Target, a lipocalin-like domain-containing protein from Flavobacteriales: MLKNIWIGAIALLAVSSCGEDRDDDTTEQTTISKKIVGTWTIVKKESNGTNVPASLPCLNLGNFLFDSNNKLFENHNSVVTNNCITDTDNYTFTVDENNKKITAKNTQNDVLIYVVSSLSENELVLVNSEGSDTTKYTFSK

Starting binder, a nanobody (VHH): QLQLVESGGGLVQAGGSMRLSCAASRNINRYIMGWHRQAPGKQRELVAKILKTHTDYADSVKGRFTISRDNTKNTVYLQMNSLKVEDTAVYYCAARDRTSLREYWGQGTQVTVSS

Modelled complex:
């Protein structure tokens, strides 16, 4: 019995469900854009399937803030100079609701693409792929 | 997919100066860039690293070496002053993407300090 792997995530992404009802005029094309706004704390990061934990003295990996003006602030905690340094990368993002994809661009010609693998009121999973490498972030709110 | 090419190594007298360069094949803003060295018979050791403006140095080179970067040229530099014979080593440029575990290494450049 195949359960599920896809939990309701698929239904979540499907989507369609904007949750509450079908006659709610909140359209599916804005569901990710609306729900993603806020600060999402990184609770897990996986590089090519291997967990990448925070390194002391950093106590956590940081957070992503998606604001309501389509700005993404990625706050990453890294160890430099034997201290935990929060390094912020700033992007403008767009959402492709149909493909569940976020494209983030900055002024330095970096482009990041995140596939939204799960999104609810308190869970977000983003997957970035670059060549043969993947990075999966699991967040809580 | 990130390629790193070192240049600037060679022979220099003790007390002299030398600048190493590391050209990256793409934008380096999000990478932790660093210089490591391996002297004969020794383990490779970190010399300096930089993430944006944050720098860190091995104690043995503090005050003599300076790491810097130029994002418009995708290049990292190691300025080495007051060189000592014990600075003789192969110097490697390295990059680590803080979003993955992947590390990238150059082929190395020889620095030889003669008395």
């Amino acid at each position: 019995m195949l359960k599920n792997i896809w939990i309701g995530a698929i239904a979540l992404l499907a989507v369609s469900s904007c949750g509450e009802d079908r006659d709610d005029d909140t359209t599916e094309q804005t569901t990710i854009s609306k729900k993603i706004v806020g600060t999402w704390t990184i609770v897990k990061k996986e590089s090519n399937g291997t967990n990448v934990p925070a390194s002391l003295p950093c106590l956590n990996l940081g957070n992503f803030l998606f604001d309501s003006n389509n700005k993404l602030f990625e706050n990453h905690n890294s160890v430099v100079t034997n201290n935990c340094i929060t390094d912020t990368d700033n992007y403008t993002f767009t959402v492709d609701e149909n493909n569940k994809k976020i494209t983030a661009k900055n002024t330095q010609n970096d482009v990041l693409i995140y596939v939204v693998s799960s999104l609810s009121e308190n869970e977000l999973v983003l997957v970035n792929s670059e060549g043969s490498d993947t990075t999966k972030y699991t967040f809580s709110k | 997919q990130l390629q790193l090419v070192e240049s600037g190594g060679g022979l220099v007298q003790a007390g002299g100066s030398m600048r190493l360069s590391c050209a990256a094949s793409r934008n380096i803003n999000r990478y932790i860039m660093g210089w490591h060295r391996q002297a004969p018979g020794k383990q490779r050791e970190l010399v300096a690293k930089i993430l944006k403006t944050h720098t860190d140095y091995a104690d043995s080179v503090k005050g003599r070496f300076t790491i810097s970067r130029d994002n418009t040229k995708n290049t990292v530099y190691l300025q080495m002053n007051s060189l000592k014979v014990e600075d003789t080593a192969v110097y490697y440029c390295a990059a680590r993407d803080r979003t993955s575990l992947r590390e990238y290494w150059g082929q190395g450049t020889q620095v030889t300090v003669s008395s």

The site lies mostly on the target's strands. The binder's CDR1 loop meets target Asp110 and Glu130, CDR2 lies along target Val80 to Asp89, and CDR3 reaches target Lys45, Ser47, His76, Asp87, Asp89 and Asp133. Residues are numbered sequentially along each chain, not by an antibody scheme. All structures are computed, and every outcome comes from comparing predicted interfaces rather than from measurement.

## Round 1: position 100

Serine 100 to glutamine is expected to improve binding greatly. The CDR3 serine only grazes target Ser47 and Thr135, whereas glutamine hydrogen-bonds to both and to the backbone of target Thr134, probably thanks to its longer reach. The binder also shifts, adding hydrogen bonds from its Gln1, Arg98 and Tyr104 to target Ser132, His76 and Asp133, respectively, so the gain may not be purely local. This variant becomes the running best.

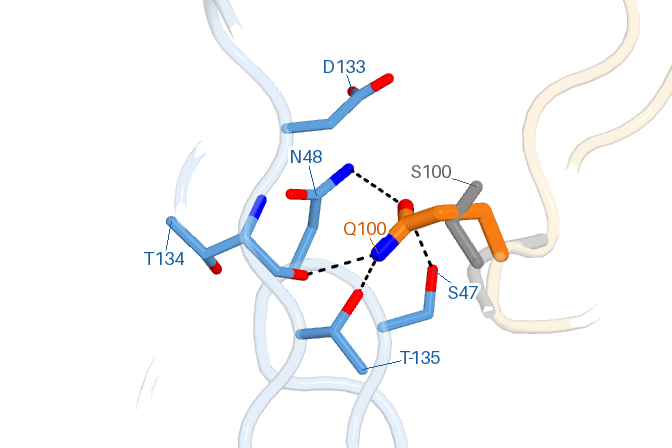
Serine 100 (gray) to glutamine (orange), with target residues in blue, including Ser47, Thr134 and Thr135. Each close-up shows one of several predicted models, with close polar atoms joined by dashes; the description keeps to bonds found in a majority of the models.

## Round 2: position 99

Next is threonine 99 to glutamine, and predicted binding worsens. This CDR3 threonine sits lightly against target Lys45, Ser47, His76, Thr135 and Tyr137. Glutamine hydrogen-bonds to target Tyr114 and, through its backbone, Thr135. Other backbone bonds appear, but binder Gln1, Asn29 and Arg98 lose hydrogen bonds, which may outweigh the gains. Threonine stays.

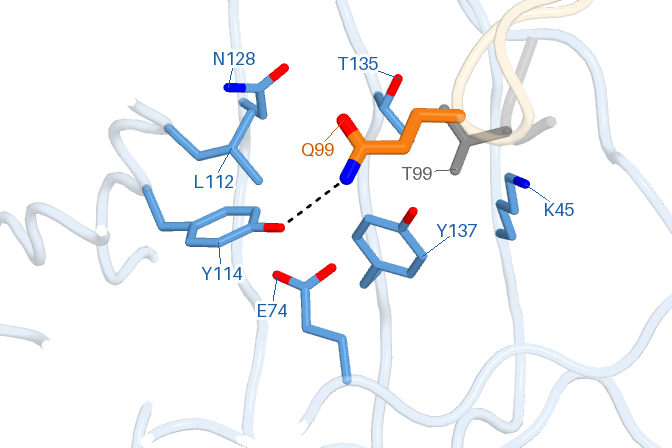
Threonine 99 to glutamine, with target Lys45, Tyr114 and Thr135.

## Round 3: position 98

Swapped into the running best, arginine 98 to tyrosine severely impairs modelled binding. From CDR3, the arginine forms salt bridges with target Glu74, Asp87 and Asp89 and a hydrogen bond with target His76. The tyrosine variant cannot be placed reliably, so its contacts are unknown. The likely cause is the removal of a positive charge from an acidic cluster, and arginine is kept.

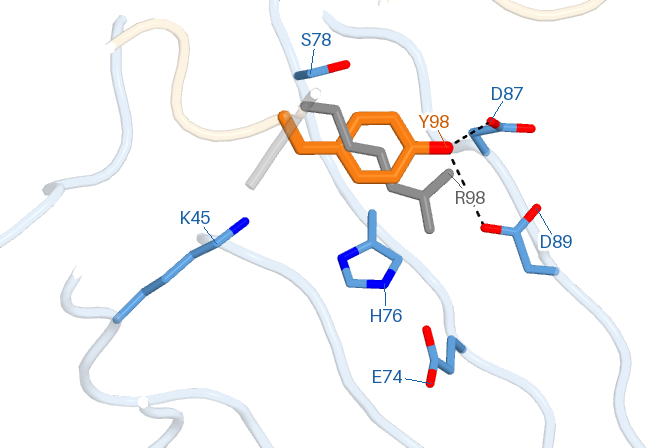
Arginine 98 to tyrosine, with target Glu74, His76, Asp87 and Asp89.

## Round 4: position 101

Predicted affinity following leucine 101 to glutamine turns out lower. The CDR3 leucine rests against target Ser47, Thr50 and Val52, and its backbone hydrogen-bonds to that serine. Glutamine retains only the Val52 contact, suggesting that a polar amide fits this small patch less well than a branched hydrocarbon. Leucine remains.

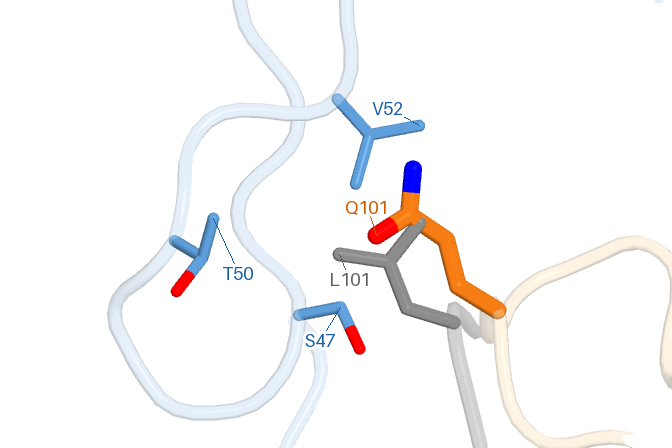
Leucine 101 to glutamine, with target Ser47, Thr50 and Val52.

## Round 5: position 100

Glutamine 100 to valine is a large loss for predicted binding. Valine leans on target Asp133, but the hydrogen bonds to target Ser47, Thr134 and Thr135 disappear, and contacts elsewhere reshuffle. Taken with the earlier serine, this suggests that the position needs both length and polarity. Glutamine stays.

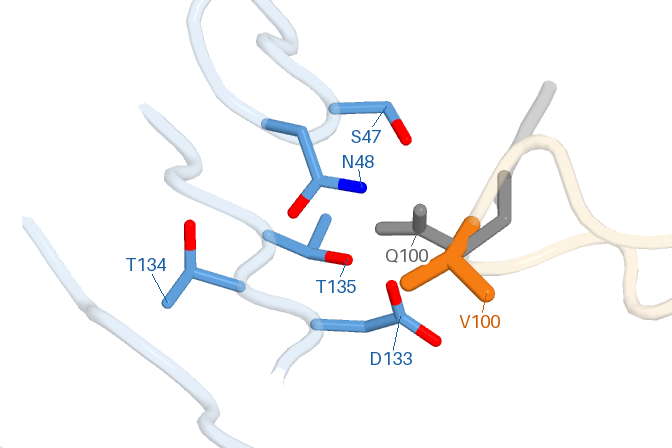
Glutamine 100 to valine, with target Ser47, Asp133, Thr134 and Thr135.

## Round 6: position 99

For computed binding to the target, threonine 99 to arginine is roughly neutral. In place of threonine's faint contacts, arginine makes salt bridges to target Glu74 and Asp89, hydrogen-bonds to His76, and lies against His76 and Tyr137. Binder Arg26 and Arg30 also gain salt bridges to target Asp110, while binder Arg98 loses its hydrogen bond to target His76. The contacts do not explain why this richer interface fares no better. The running best keeps threonine.

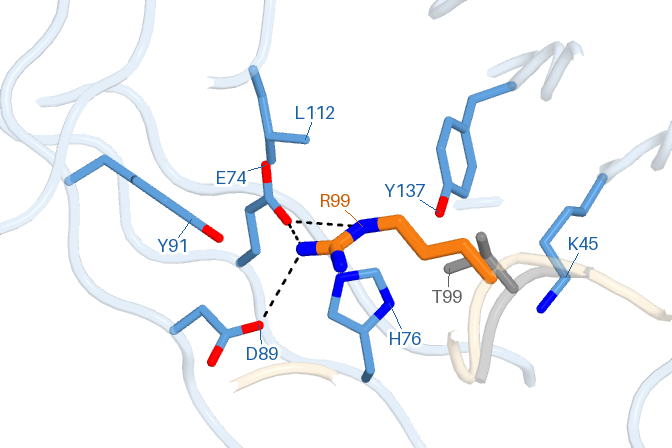
Threonine 99 to arginine, with target Glu74, His76, Asp89 and Tyr137.

## Round 7: position 51

Leucine 51 to valine is expected to weaken binding sharply. This CDR2 leucine nestles against target Val80 and Asp87, and with valine no dependable binding arrangement emerges. Valine is also hydrophobic, but it is shorter and branches nearer the backbone, so it may be unable to fill the same space. The substitution is dropped.

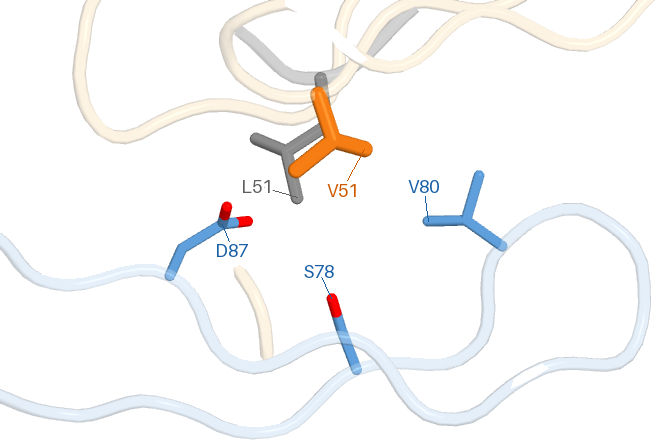
Leucine 51 to valine, with target Ser78, Val80 and Asp87.

## Round 8: position 56

With aspartate 56 to serine, predicted binding becomes far worse. The CDR2 aspartate touches target Thr81, and the serine variant's placement on the target is uncertain. That modest contact does not account for so large an effect. Aspartate is retained.

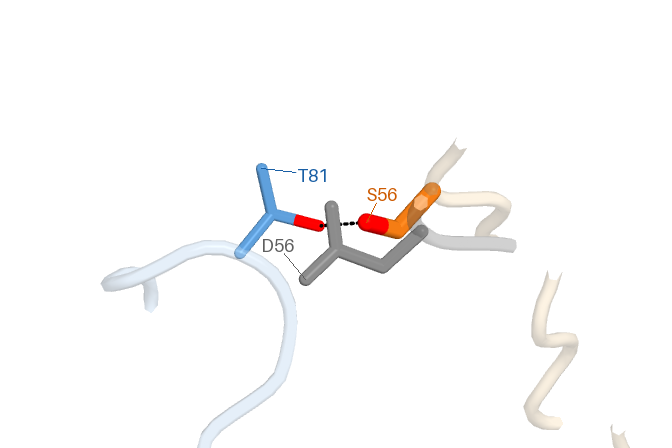
Aspartate 56 to serine, with target Thr81.

## Round 9: position 52

Introduced into the running best, lysine 52 to arginine greatly impairs computed binding. At this CDR2 position, both side chains lie against target Asp87 and form salt bridges with Asp87 and Asp89, and arginine adds a hydrogen bond to the backbone of target Thr88. However, the binder shifts. Although some charge pairings improve elsewhere, its Arg98 and Gln100 lose hydrogen bonds to target His76 and Ser47, respectively. The bulkier charged group may fit only at CDR3's expense, and lysine stays.

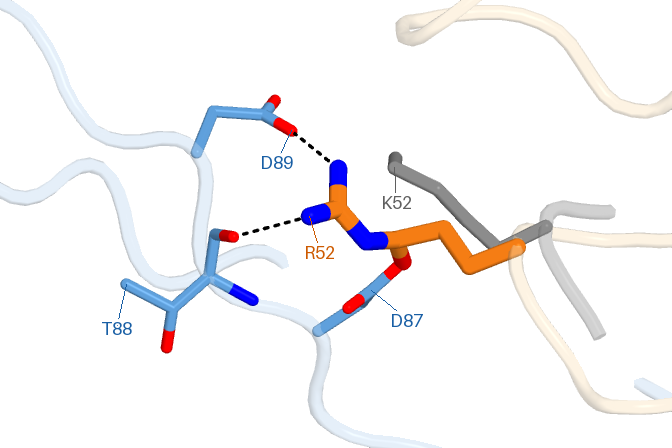
Lysine 52 to arginine, with target Asp87, Thr88 and Asp89.

## Round 10: position 52

After lysine 52 to tyrosine, modelled affinity turns out much lower. Tyrosine cannot reproduce lysine's salt bridges to target Asp87 and Asp89, and the variant yields no trustworthy complex. Since arginine also fares poorly, the position appears to depend on lysine's slim shape, probably along with its charge. The running best is unchanged.

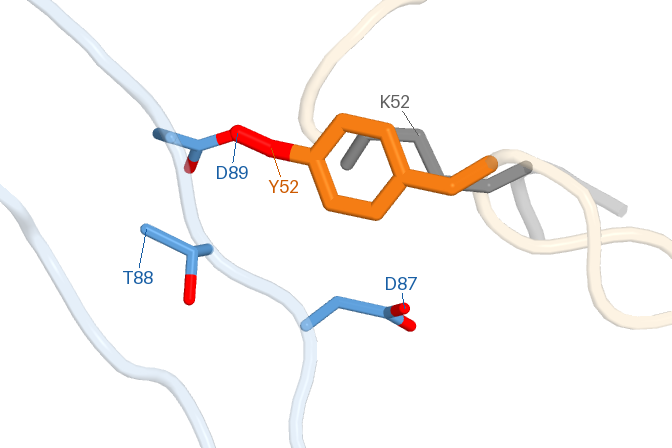
Lysine 52 to tyrosine, with target Asp87, Thr88 and Asp89.

## Round 11: position 27

Asparagine 27 to tyrosine is a loss for predicted binding. The CDR1 asparagine only brushes target Gln108 and Asp110. Tyrosine presses on both and hydrogen-bonds to Gln108, and binder Arg30 gains a salt bridge to target Asp110. Meanwhile, binder Gln100 loses its bonds to target Ser47 and Thr134, so closer contact in one loop may cost more in another. Asparagine is kept.

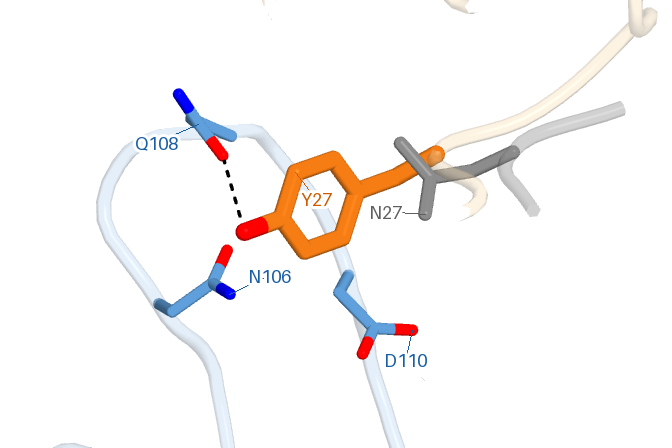
Asparagine 27 to tyrosine, with target Asn106, Gln108 and Asp110.

## Round 12: position 51

For modelled binding, leucine 51 to isoleucine is highly detrimental. Where leucine fits against target Val80 and Asp87, isoleucine leaves the binder without a reliable position. It matches leucine in size but, like valine, branches at the beta carbon, which points to shape as the shared problem. Leucine stays.

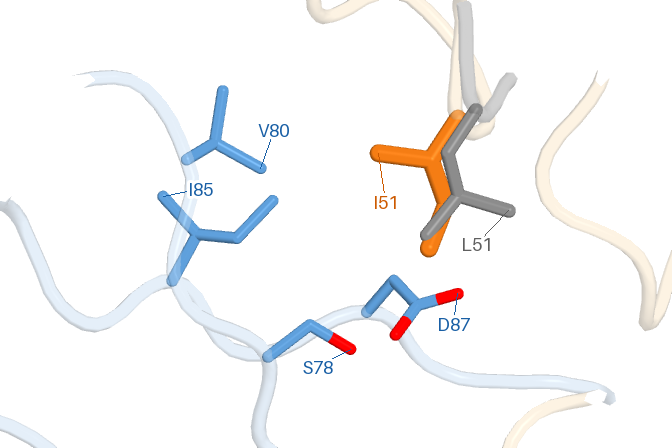
Leucine 51 to isoleucine, with target Val80, Ile85 and Asp87.

## Round 13: position 99

Threonine 99 to leucine is expected to weaken binding greatly. Leucine trades threonine's light contacts for packing against target His76. Binder Arg98 loses its hydrogen bond to that histidine, but this also happens with arginine at position 99, so it cannot be the whole explanation. A purely hydrophobic side chain may be a poor match for these largely polar surroundings. Threonine is again retained.

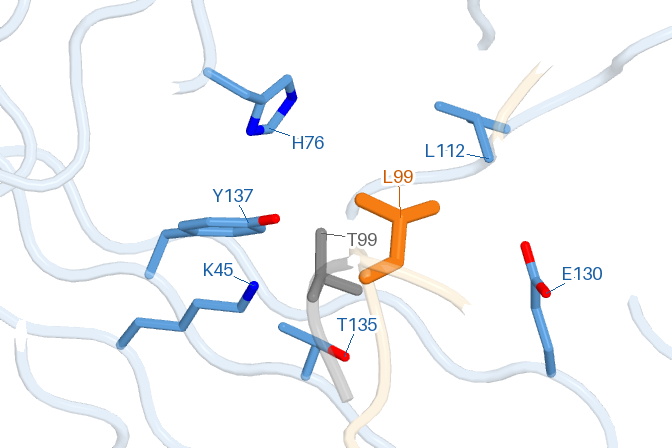
Threonine 99 to leucine, with target Lys45, His76, Thr135 and Tyr137.

## Round 14: position 49

Next is lysine 49 to tryptophan, and predicted binding improves. The CDR2 lysine scarcely reaches target Val79, whereas tryptophan lies against target Val80 and Ile85 and hydrogen-bonds to Thr81. Its broad ring, which carries a hydrogen-bond donor, plausibly suits a hydrophobic patch with a polar edge.

Nearby contacts rearrange too. Binder Ile32 replaces binder His54 against target Val80, His54 bonds to the backbone of target Thr86, and binder Asp56 leaves target Thr81. Tryptophan joins Gln100 in the running best.

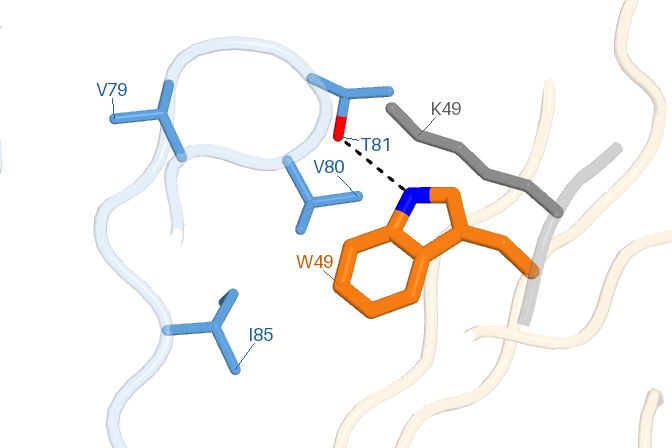
Lysine 49 to tryptophan, with target Val79, Val80, Thr81 and Ile85.

## Round 15: position 102

Swapped into the running best, arginine 102 to asparagine leaves predicted binding about the same. The CDR3 arginine rests on target Asp133 and hydrogen-bonds to Thr135 and the backbone of Thr134. Asparagine bonds to target Ser47 instead, while binder Thr99 gains contact with target Val52 and binder Tyr104 bonds to target Asp133. These exchanges seem to balance, and arginine is kept.

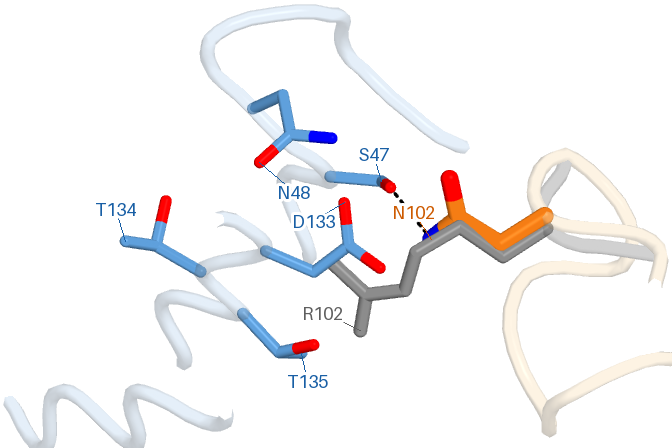
Arginine 102 to asparagine, with target Ser47, Asp133, Thr134 and Thr135.

## The resulting design

The overall best carries serine 100 to glutamine and lysine 49 to tryptophan, and is predicted to bind far better than the start, with a confidently modelled interface.

Its sequence: QLQLVESGGGLVQAGGSMRLSCAASRNINRYIMGWHRQAPGKQRELVAWILKTHTDYADSVKGRFTISRDNTKNTVYLQMNSLKVEDTAVYYCAARDRTQLREYWGQGTQVTVSS

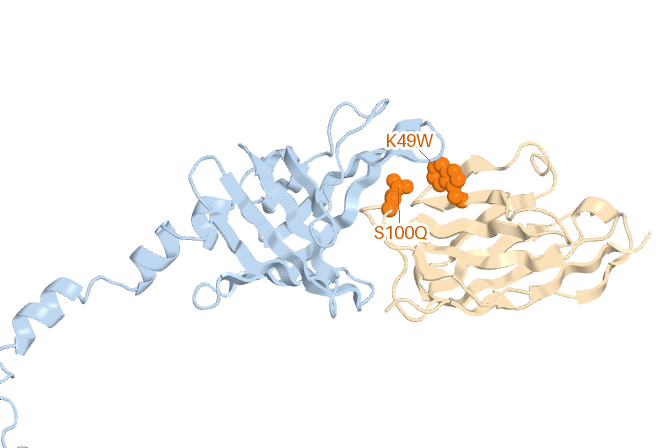
The whole final complex, with the target pale blue, the binder pale orange, and the substituted Trp49 and Gln100 side chains as orange spheres.

The predictions favor a binder that brings positive charge to this target's acidic residues. Binder Lys52 and Arg98 pair with target Asp87 and Asp89, while binder Arg26 and Arg30, neither of them varied, serve the patch around target Asp110 and Glu130. They also favor well-fitted hydrophobic side chains: tryptophan at binder position 49 over target Val80 and Ile85, leucine at 51, and leucine at 101 against target Thr50 and Val52. At binder position 100, long, polar glutamine does best, though its partners vary: in the final complex it bonds to the backbone of target Val79, and binder Arg102 holds target Thr134 and Thr135.

On the binder, the predictions argue against beta branching at 51, arginine at 52, tyrosine at 27, 52 or 98, serine at 56, glutamine or leucine at 99, short side chains at 100, and glutamine at 101. They tolerate arginine at 99 and asparagine at 102 without rewarding either. Above all, they favor a fit that suits the three loops together, since extra contacts at one position often come with losses at another.